Side-chain swaps in a minibinder against a MarR family regulator

The target is a bacterial DNA-binding transcriptional regulator of the MarR family.

Target sequence: MKVWSATTSIGLEWNSGVLVQAQRAARVLTRRFDSALQPVGINSGQFALLMSIDQARSPSLGAIAALLAMDRTTVTANIKPLERRKLVKTAIDERDGRVRILSLTPEGRSLLAEALPIWLRLHSAIEARLAEPMRLKDDLSLLSE

Starting binder: SFLDEIDGFSREELLLVAKINYKTEEESKEAAIANGGDQKYVDLAKKYGTDYRQAMDAAAPLQ

Predicted complex (target, then binder):
Amino acid sequence: MKVWSATTSIGLEWNSGVLVQAQRAARVLTRRFDSALQPVGINSGQFALLMSIDQARSPSLGAIAALLAMDRTTVTANIKPLERRKLVKTAIDERDGRVRILSLTPEGRSLLAEALPIWLRLHSAIEARLAEPMRLKDDLSLLSE
Amino acid sequence: SFLDEIDGFSREELLLVAKINYKTEEESKEAAIANGGDQKYVDLAKKYGTDYRQAMDAAAPLQ
């Protein structure tokens, strides 16, 4: 008698599981957005930082880290090149001297303005290939909780 | 051109583009004032103000 309990592992091949598929999709998408944004001189991670700072009112470094699900050390490392390019400024929060707040410079805002149409066109092209883009995004949000 | 870059965008996309260009225009005007009318910031304000108005025109409902 064959035990079909071995067949339960057939449906759980490692290369078709949620983890591997999500990791592959993330790497492929990152490469595509990085390539599309190269003429602007930023990568997809830097775009996310600029966009997040723009949409928040004087966000703290901690608020950006929480929003992007990144640790503070990683956010700090990604902010440094943007500061050196004078695209982002940090300042001390007037109400709490231990808190650093982030803002865009005019140069940072202009770069974001140049990048946004490129990002939107690629993003829309990707979503157009998906049968259920809103369902996919909802499930990804569930997995990120 | 900017119009080519936004061709075919949805209203939601056009409004997001417009919002970011508006903020860029306003911050550039402030930077120009703060820097003695520095032409760099004057030019940024002019460019992104034009782009803002073009994005808003594209987002306008049909009459």
């Amino acid at each position: 008698m064959k035990v079909w309990s071995a067949t339960t592992s057939i449906g759980l091949e490692w290369n078709s599981g949620v983890l591997v598929q999500a990791q592959r999709a993330a790497r492929v998408l990152t490469r595509r957005f990085d390539s599309a944004l190269q003429p602007v001189g930023i990568n997809s991670g830097q775009f996310a930082l600029l966009m997040s700072i723009d949409q928040a009112r004087s966000p703290s470094l901690g608020a950006i880290a929480a929003l992007l699900a990144m640790d503070r050390t990683t956010v700090t490392a990604n902010i440094k090149p943007l500061e050196r390019r004078k695209l982002v400024k940090t300042a001390i929060d007037e109400r709490d001297g231990r808190v650093r707040i982030l803002s865009l410079t005019p140069e940072g805002r202009s770069l974001l303005a140049e990048a946004l149409p490129i990002w939107l066109r690629l993003h829309s092209a990707i979503e157009a290939r998906l049968a259920e883009p809103m369902r996919l995004k909802d499930d990804l949000s569930l997995l990120s909780e | 051109s900017f119009l080519d870059e936004i061709d075919g965008f949805s209203r939601e996309e056009l409004l997001l583009v417009a919002k970011i260009n508006y903020k860029t225009e306003e911050e550039s005007k402030e930077a120009a004032i703060a820097n003695g009318g520095d032409q760099k910031y004057v030019d940024l304000a002019k460019k992104y103000g034009t782009d803002y108005r073009q994005a808003m025109d594209a987002a306008a409902p049909l009459q």

Every structure and binding outcome described here is computed rather than measured.

Put simply, the first candidate, E5F, is predicted to stick to the target far less tightly than the starting design, our initial baseline. E5, in the binder's first helix, makes a backbone hydrogen bond to target R121 and sits near the like charge of target E114. Phenylalanine removes that charge and could in principle keep the bond, yet the variant cannot be placed reliably. The contacts do not explain the loss.

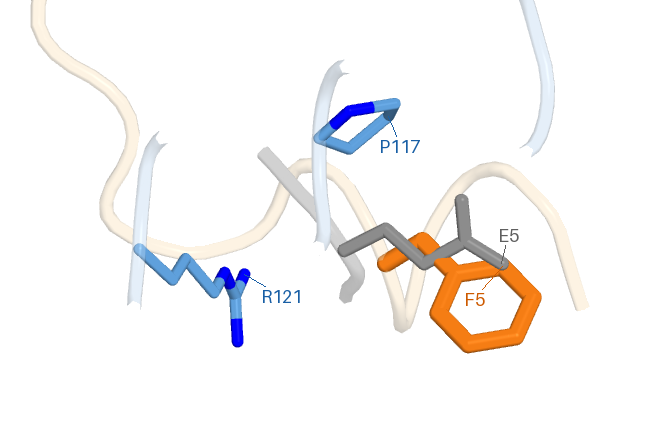
E5F near target P117 and R121, with the old side chain gray, the new one orange and target residues blue. Only one of the repeated predictions is pictured each time, with dashes for its possible hydrogen bonds; a bond that most other predictions lack is treated as absent in the text.

For F9L, the model expects binding to fall sharply. From a binder loop, F9 lays its ring against target P117, L120 and R121. Leucine still reaches L120 and R121 but misses P117, while binder E5 loses its bond to R121 and binder Y41 leaves target P106. The patch probably needs a broader surface than leucine offers.

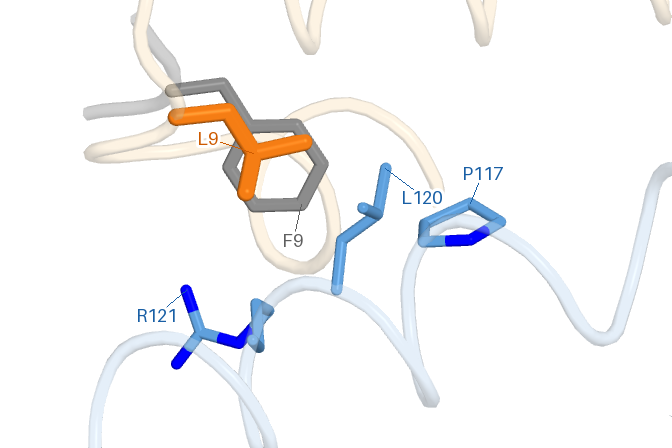
F9L with target P117, L120 and R121.

Carrying Y41R, the binder is expected to attach much less firmly. Y41, in its third helix, rests against target P106 and hydrogen-bonds to target E107. Arginine could pair with that glutamate, but no dependable binding position emerges, suggesting that a complementary charge cannot replace the ring's shape.

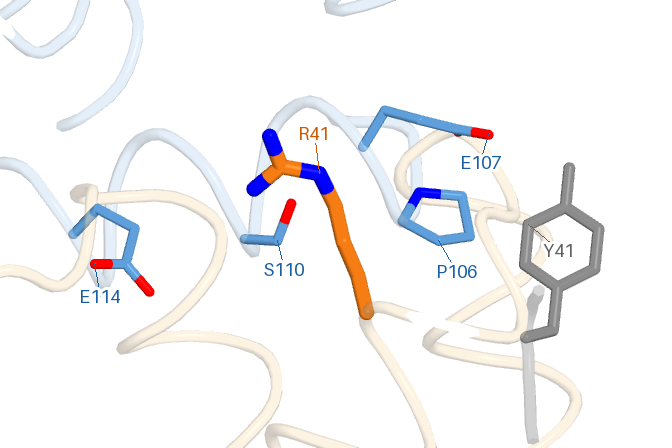
Y41R overlaid on the baseline pose, with target P106, E107, S110 and E114.

K47S makes the design a worse binder in the prediction. K47, also in the third helix, forms a salt bridge with target E114. Serine is short and neutral and keeps no lasting contact, and binder Y41 slips off target P106 as well. The missing charge pair is the likeliest cause.

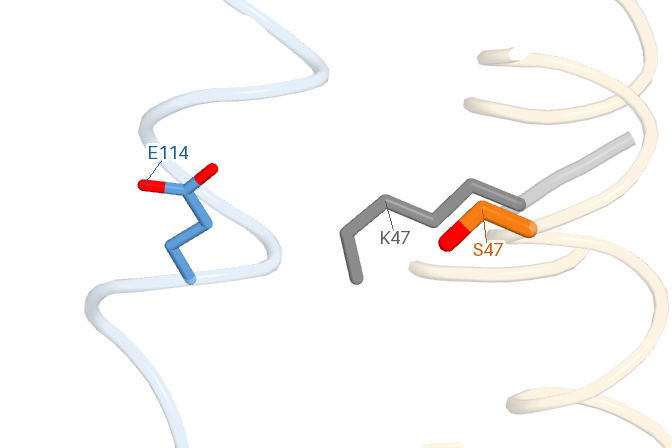
K47S with target E114.

The V17Q variant is computed to bind far less strongly than the baseline. V17, in the binder's second helix, makes a hydrophobic contact with target L116. With glutamine the complex becomes uncertain, plausibly because a polar amide gives up water here and finds no partner in return.

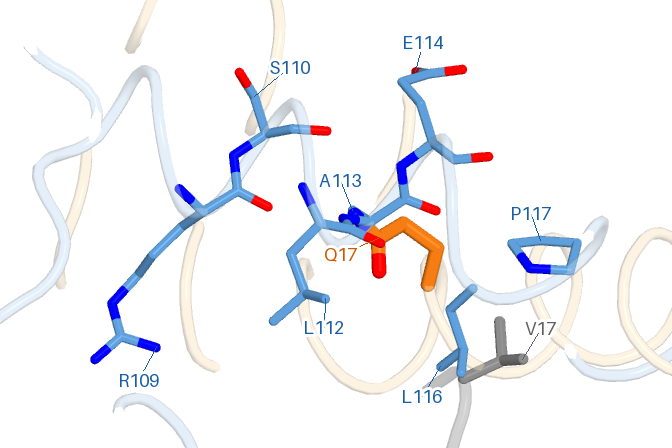
V17Q overlaid on the baseline pose, with target residues including A113, L116 and P117.

When it comes to F9M+T24V+E27Q, predicted binding gets much worse. Methionine in the loop keeps target P117 and L120 but loses R121. In the second helix, V24 still lies against target R109 and S110, but lacks the hydroxyl with which T24 could bond to the R109 backbone. Q27 hydrogen-bonds to R109, which E27 rested against, and reaches target P106. The binder also shifts, breaking its bonds from E5 to target R121 and from Y48 to target E114, and its Y41 contact with P106. No single swap can be blamed.

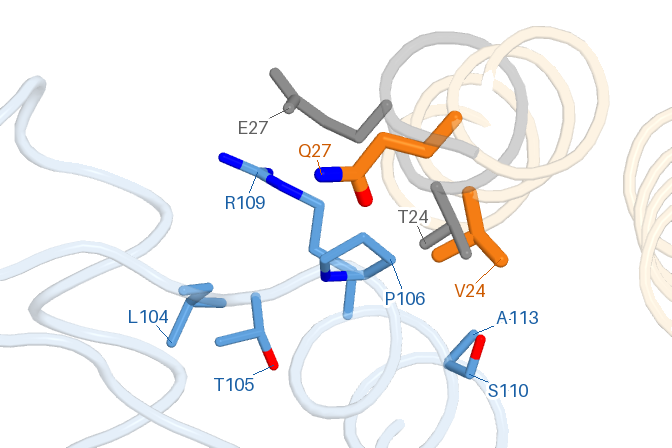
T24V and E27Q with target residues including P106, R109 and S110.

In short, E13K+I20K+Y41V is modelled as sticking far less tightly, with no trustworthy placement. Binder E13 leans on target L120 and hydrogen-bonds to S124, I20 nestles among target M51, L112, A113 and L116, and Y41 engages target P106 and E107. Burying lysine in the hydrophobic site of I20 looks especially costly, though the charge reversal and the lost ring may also contribute.

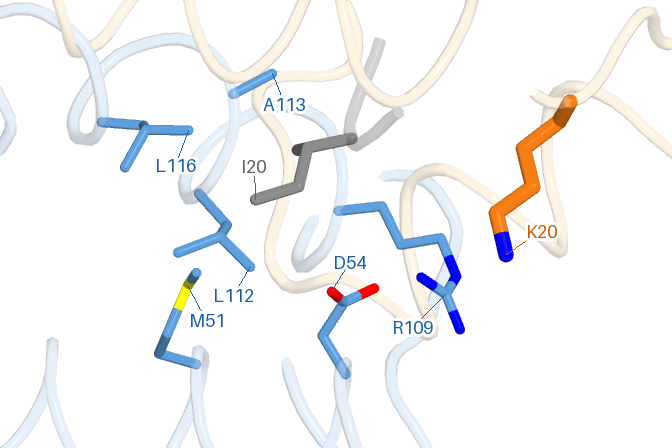
I20K overlaid on the baseline pose, with target residues including M51, L112, A113 and L116.

For K47Y, the model expects a steep drop in binding and settles on no clear complex. Tyrosine, like serine, cannot form the salt bridge with target E114. Both results point to a need for positive charge here, and the ring's bulk may account for the heavier penalty.

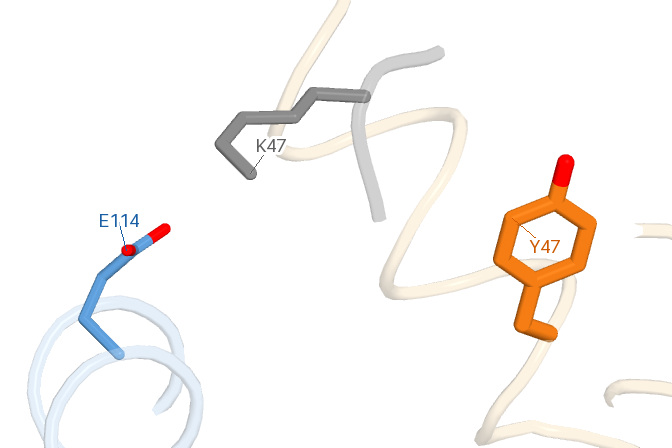
K47Y overlaid on the baseline pose, with target E114.

With K23R, the binder is predicted to attach more firmly. K23, in the second helix, forms a salt bridge with target D54 near the like charge of target R109. Arginine keeps the bridge, adds a hydrogen bond to the D54 backbone and lies against D54 and target R57. Its longer reach and flat guanidinium group seem to outweigh any repulsion from R57. This candidate becomes the baseline.

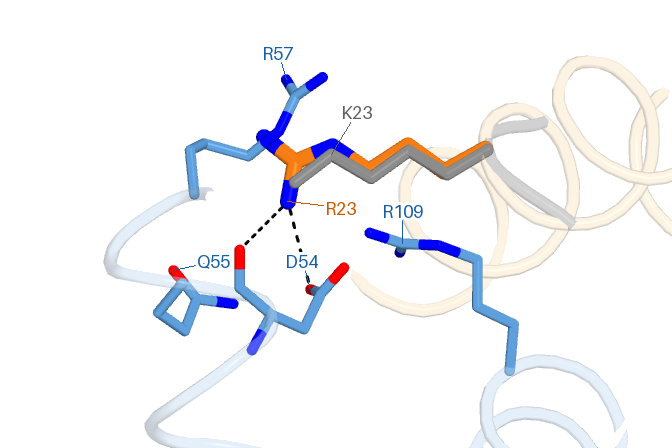
K23R with target D54, Q55, R57 and R109.

L44W leaves the design binding far worse, according to the model. L44, in the binder's third helix, only grazes target S110. Tryptophan offers more surface, but the variant has no convincing position on the target. Its large ring may be hard to accommodate with the surrounding residues as they are.

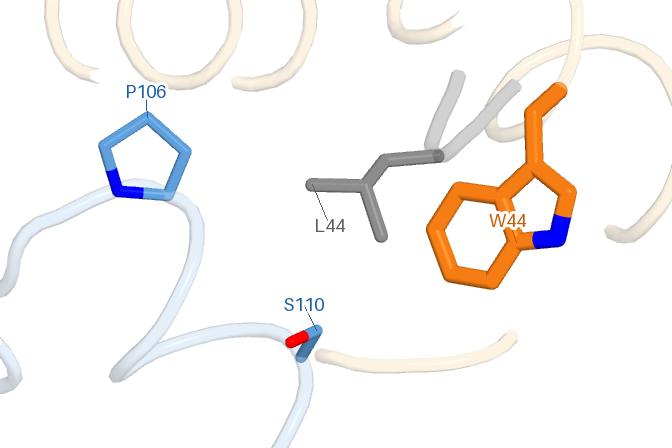
L44W overlaid on the baseline pose, with target P106 and S110.

The E5Q+I20F+L44W variant is computed to bind much less strongly than the baseline. It neutralizes the binder's glutamate near target E114, enlarges the side chain facing target L112, A113 and L116, and again puts tryptophan by target S110. The placement is too uncertain to read new contacts. Since L44W alone is already damaging, we learn little about the other two swaps.

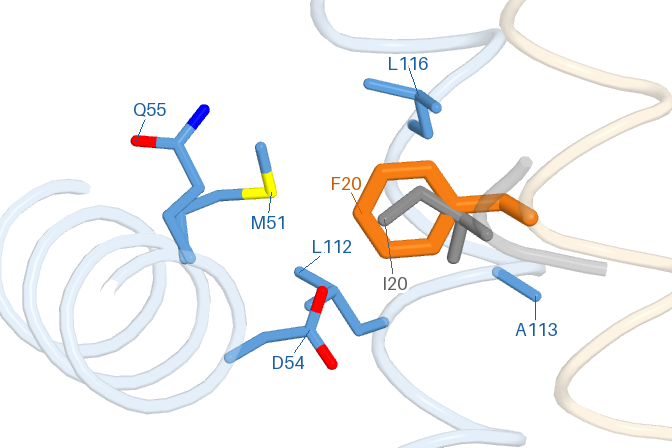
I20F with target residues including M51, L112, A113 and L116.

Turning to I20F+L44W+D51R, predicted binding gets better. Binder F20 keeps target L112 and L116 and trades A113 for M51, while W44 now lies against target E107 and S110. In the third helix, binder D51 had faced the like charge of target E114, and R51 forms a salt bridge with it instead. Binder Y48 gains a hydrogen bond to target S110, and E5 no longer sits close to E114. In exchange, binder L16 leaves target M51 and R23 loses its bond to the D54 backbone.

The same two aromatic swaps fared badly alongside E5Q, so turning repulsion into attraction at E114 may be what lets them settle. But D51R is never tested alone, and the return to E5 is another difference, so the credit belongs to the set. All three swaps join K23R in the new baseline.

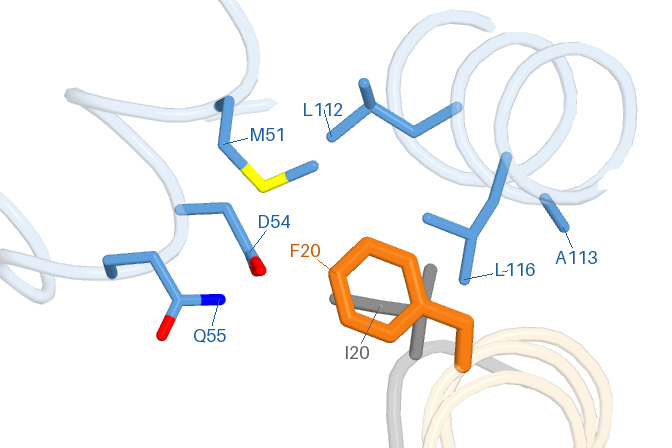
I20F with target residues including M51, L112, A113 and L116.

Put simply, R23K+V42L+P61A is predicted to stick about as tightly as before. Lysine preserves the salt bridge to target D54 and lies against target R109. Binder positions 42, in the third helix, and 61, in a loop, make no lasting target contact either way. Arginine's earlier advantage may have faded with its bond to the D54 backbone, although the accompanying swaps could mask a difference. The baseline keeps R23.

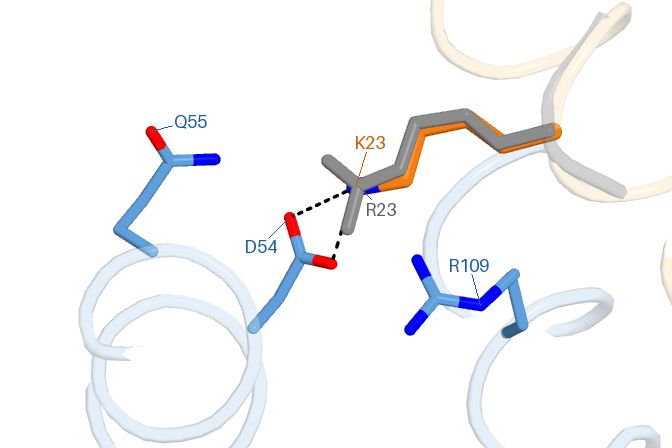
R23K with target D54, Q55 and R109.

For D7S, the model expects binding to hold roughly steady. This binder loop residue hydrogen-bonds to target R121 through its backbone, which serine does equally well, so the aspartate side chain appears dispensable. Binder Y41 regains its contact with target P106 without evident benefit, and the swap is not carried forward.

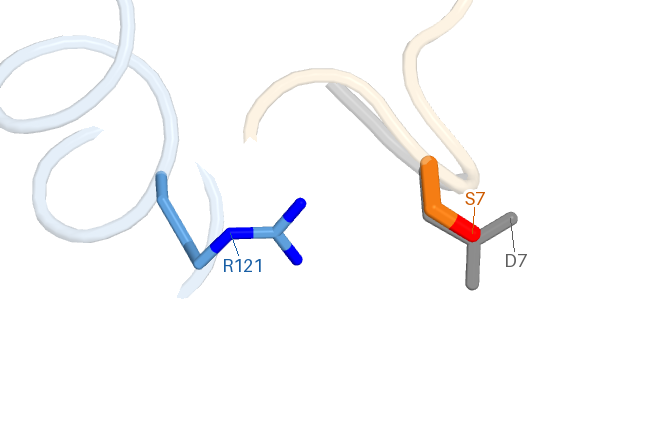
D7S with target R121.

Carrying V17L+Y41D+V42K, the binder is expected to attach far less firmly. L17 extends from target L116 to P117 and L120, and binder L16 also reaches L120. But D41 loses the tyrosine's hydrogen bond and packing with target E107, and K42, like the valine before it, makes no lasting contact. Elsewhere, binder T24 loses its bond to the target R109 backbone, A31 leaves target P106, and Y48 stops resting against target E114. Replacing the ring with an acid near E107 is a reasonable suspect, given Y41R, but is not isolated here.

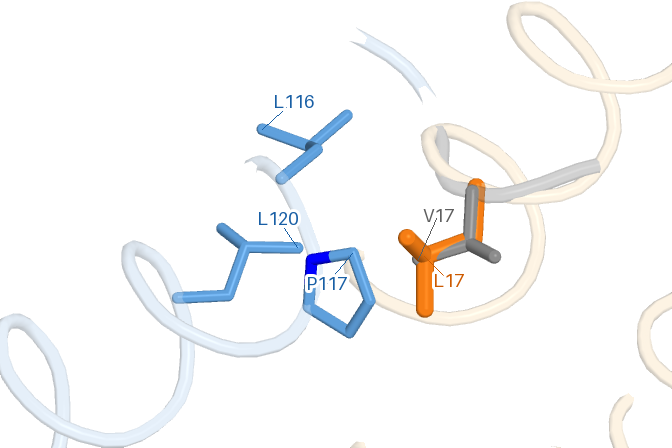
V17L with target L116, P117 and L120.

E13A makes little difference to modelled binding. In the baseline, binder E13 leans on target L120 and no longer has its original hydrogen bond to S124. Alanine only brushes L120, so this contact apparently contributes little. The baseline stays as it is.

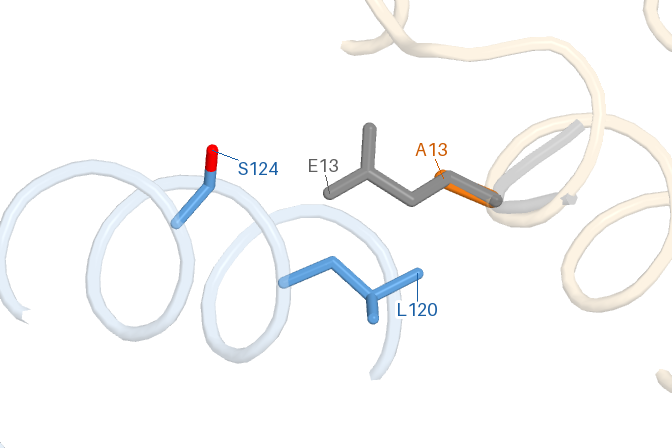
E13A with target L120 and S124.

The best design overall is therefore I20F+K23R+L44W+D51R. It is predicted to bind far better than the starting design, and its interface is modelled with confidence.

Final binder: SFLDEIDGFSREELLLVAKFNYRTEEESKEAAIANGGDQKYVDWAKKYGTRYRQAMDAAAPLQ

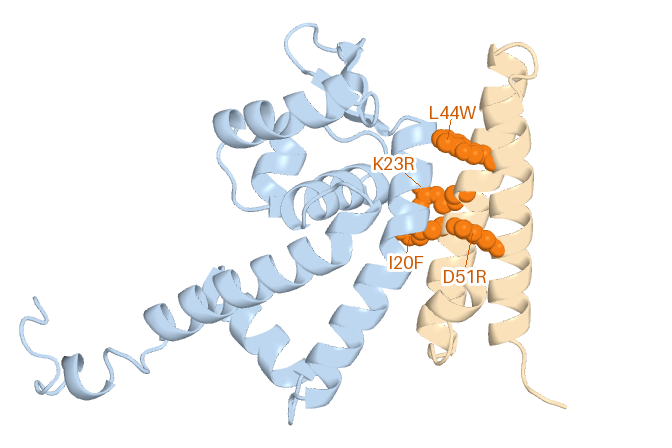
The whole final complex, with the target pale blue, the binder pale orange and side chains that differ from the start as orange spheres.

The predictions favor a hydrophobic core flanked by charges that complement the target's acids. On the binder, that means phenylalanine at 9 over target P117, L120 and R121, and nonpolar side chains at 16, 17 and 20 around target L116, with F20 also reaching M51 and L112. Positive residues suit binder position 23, opposite target D54, and positions 47 and 51, opposite target E114, while K40 pairs with target E107. Binder tyrosines 41 and 48 combine packing with hydrogen bonds, the first at target E107 and the second at S110 and E114. Binder T24 and E27 engage target R109, though neither is tested alone. Tryptophan at 44 is favored only in the company of F20 and R51.

The predictions argue against a polar residue at binder position 17, a smaller side chain at 9, and losing the ring at 41 or the charge at 47. Less certainly, they discourage a charge at 20. Binder E5 is best left alone, for reasons its contacts do not reveal, whereas positions 7 and 13 tolerate small side chains, and 42 and 61 appear to accept mild changes.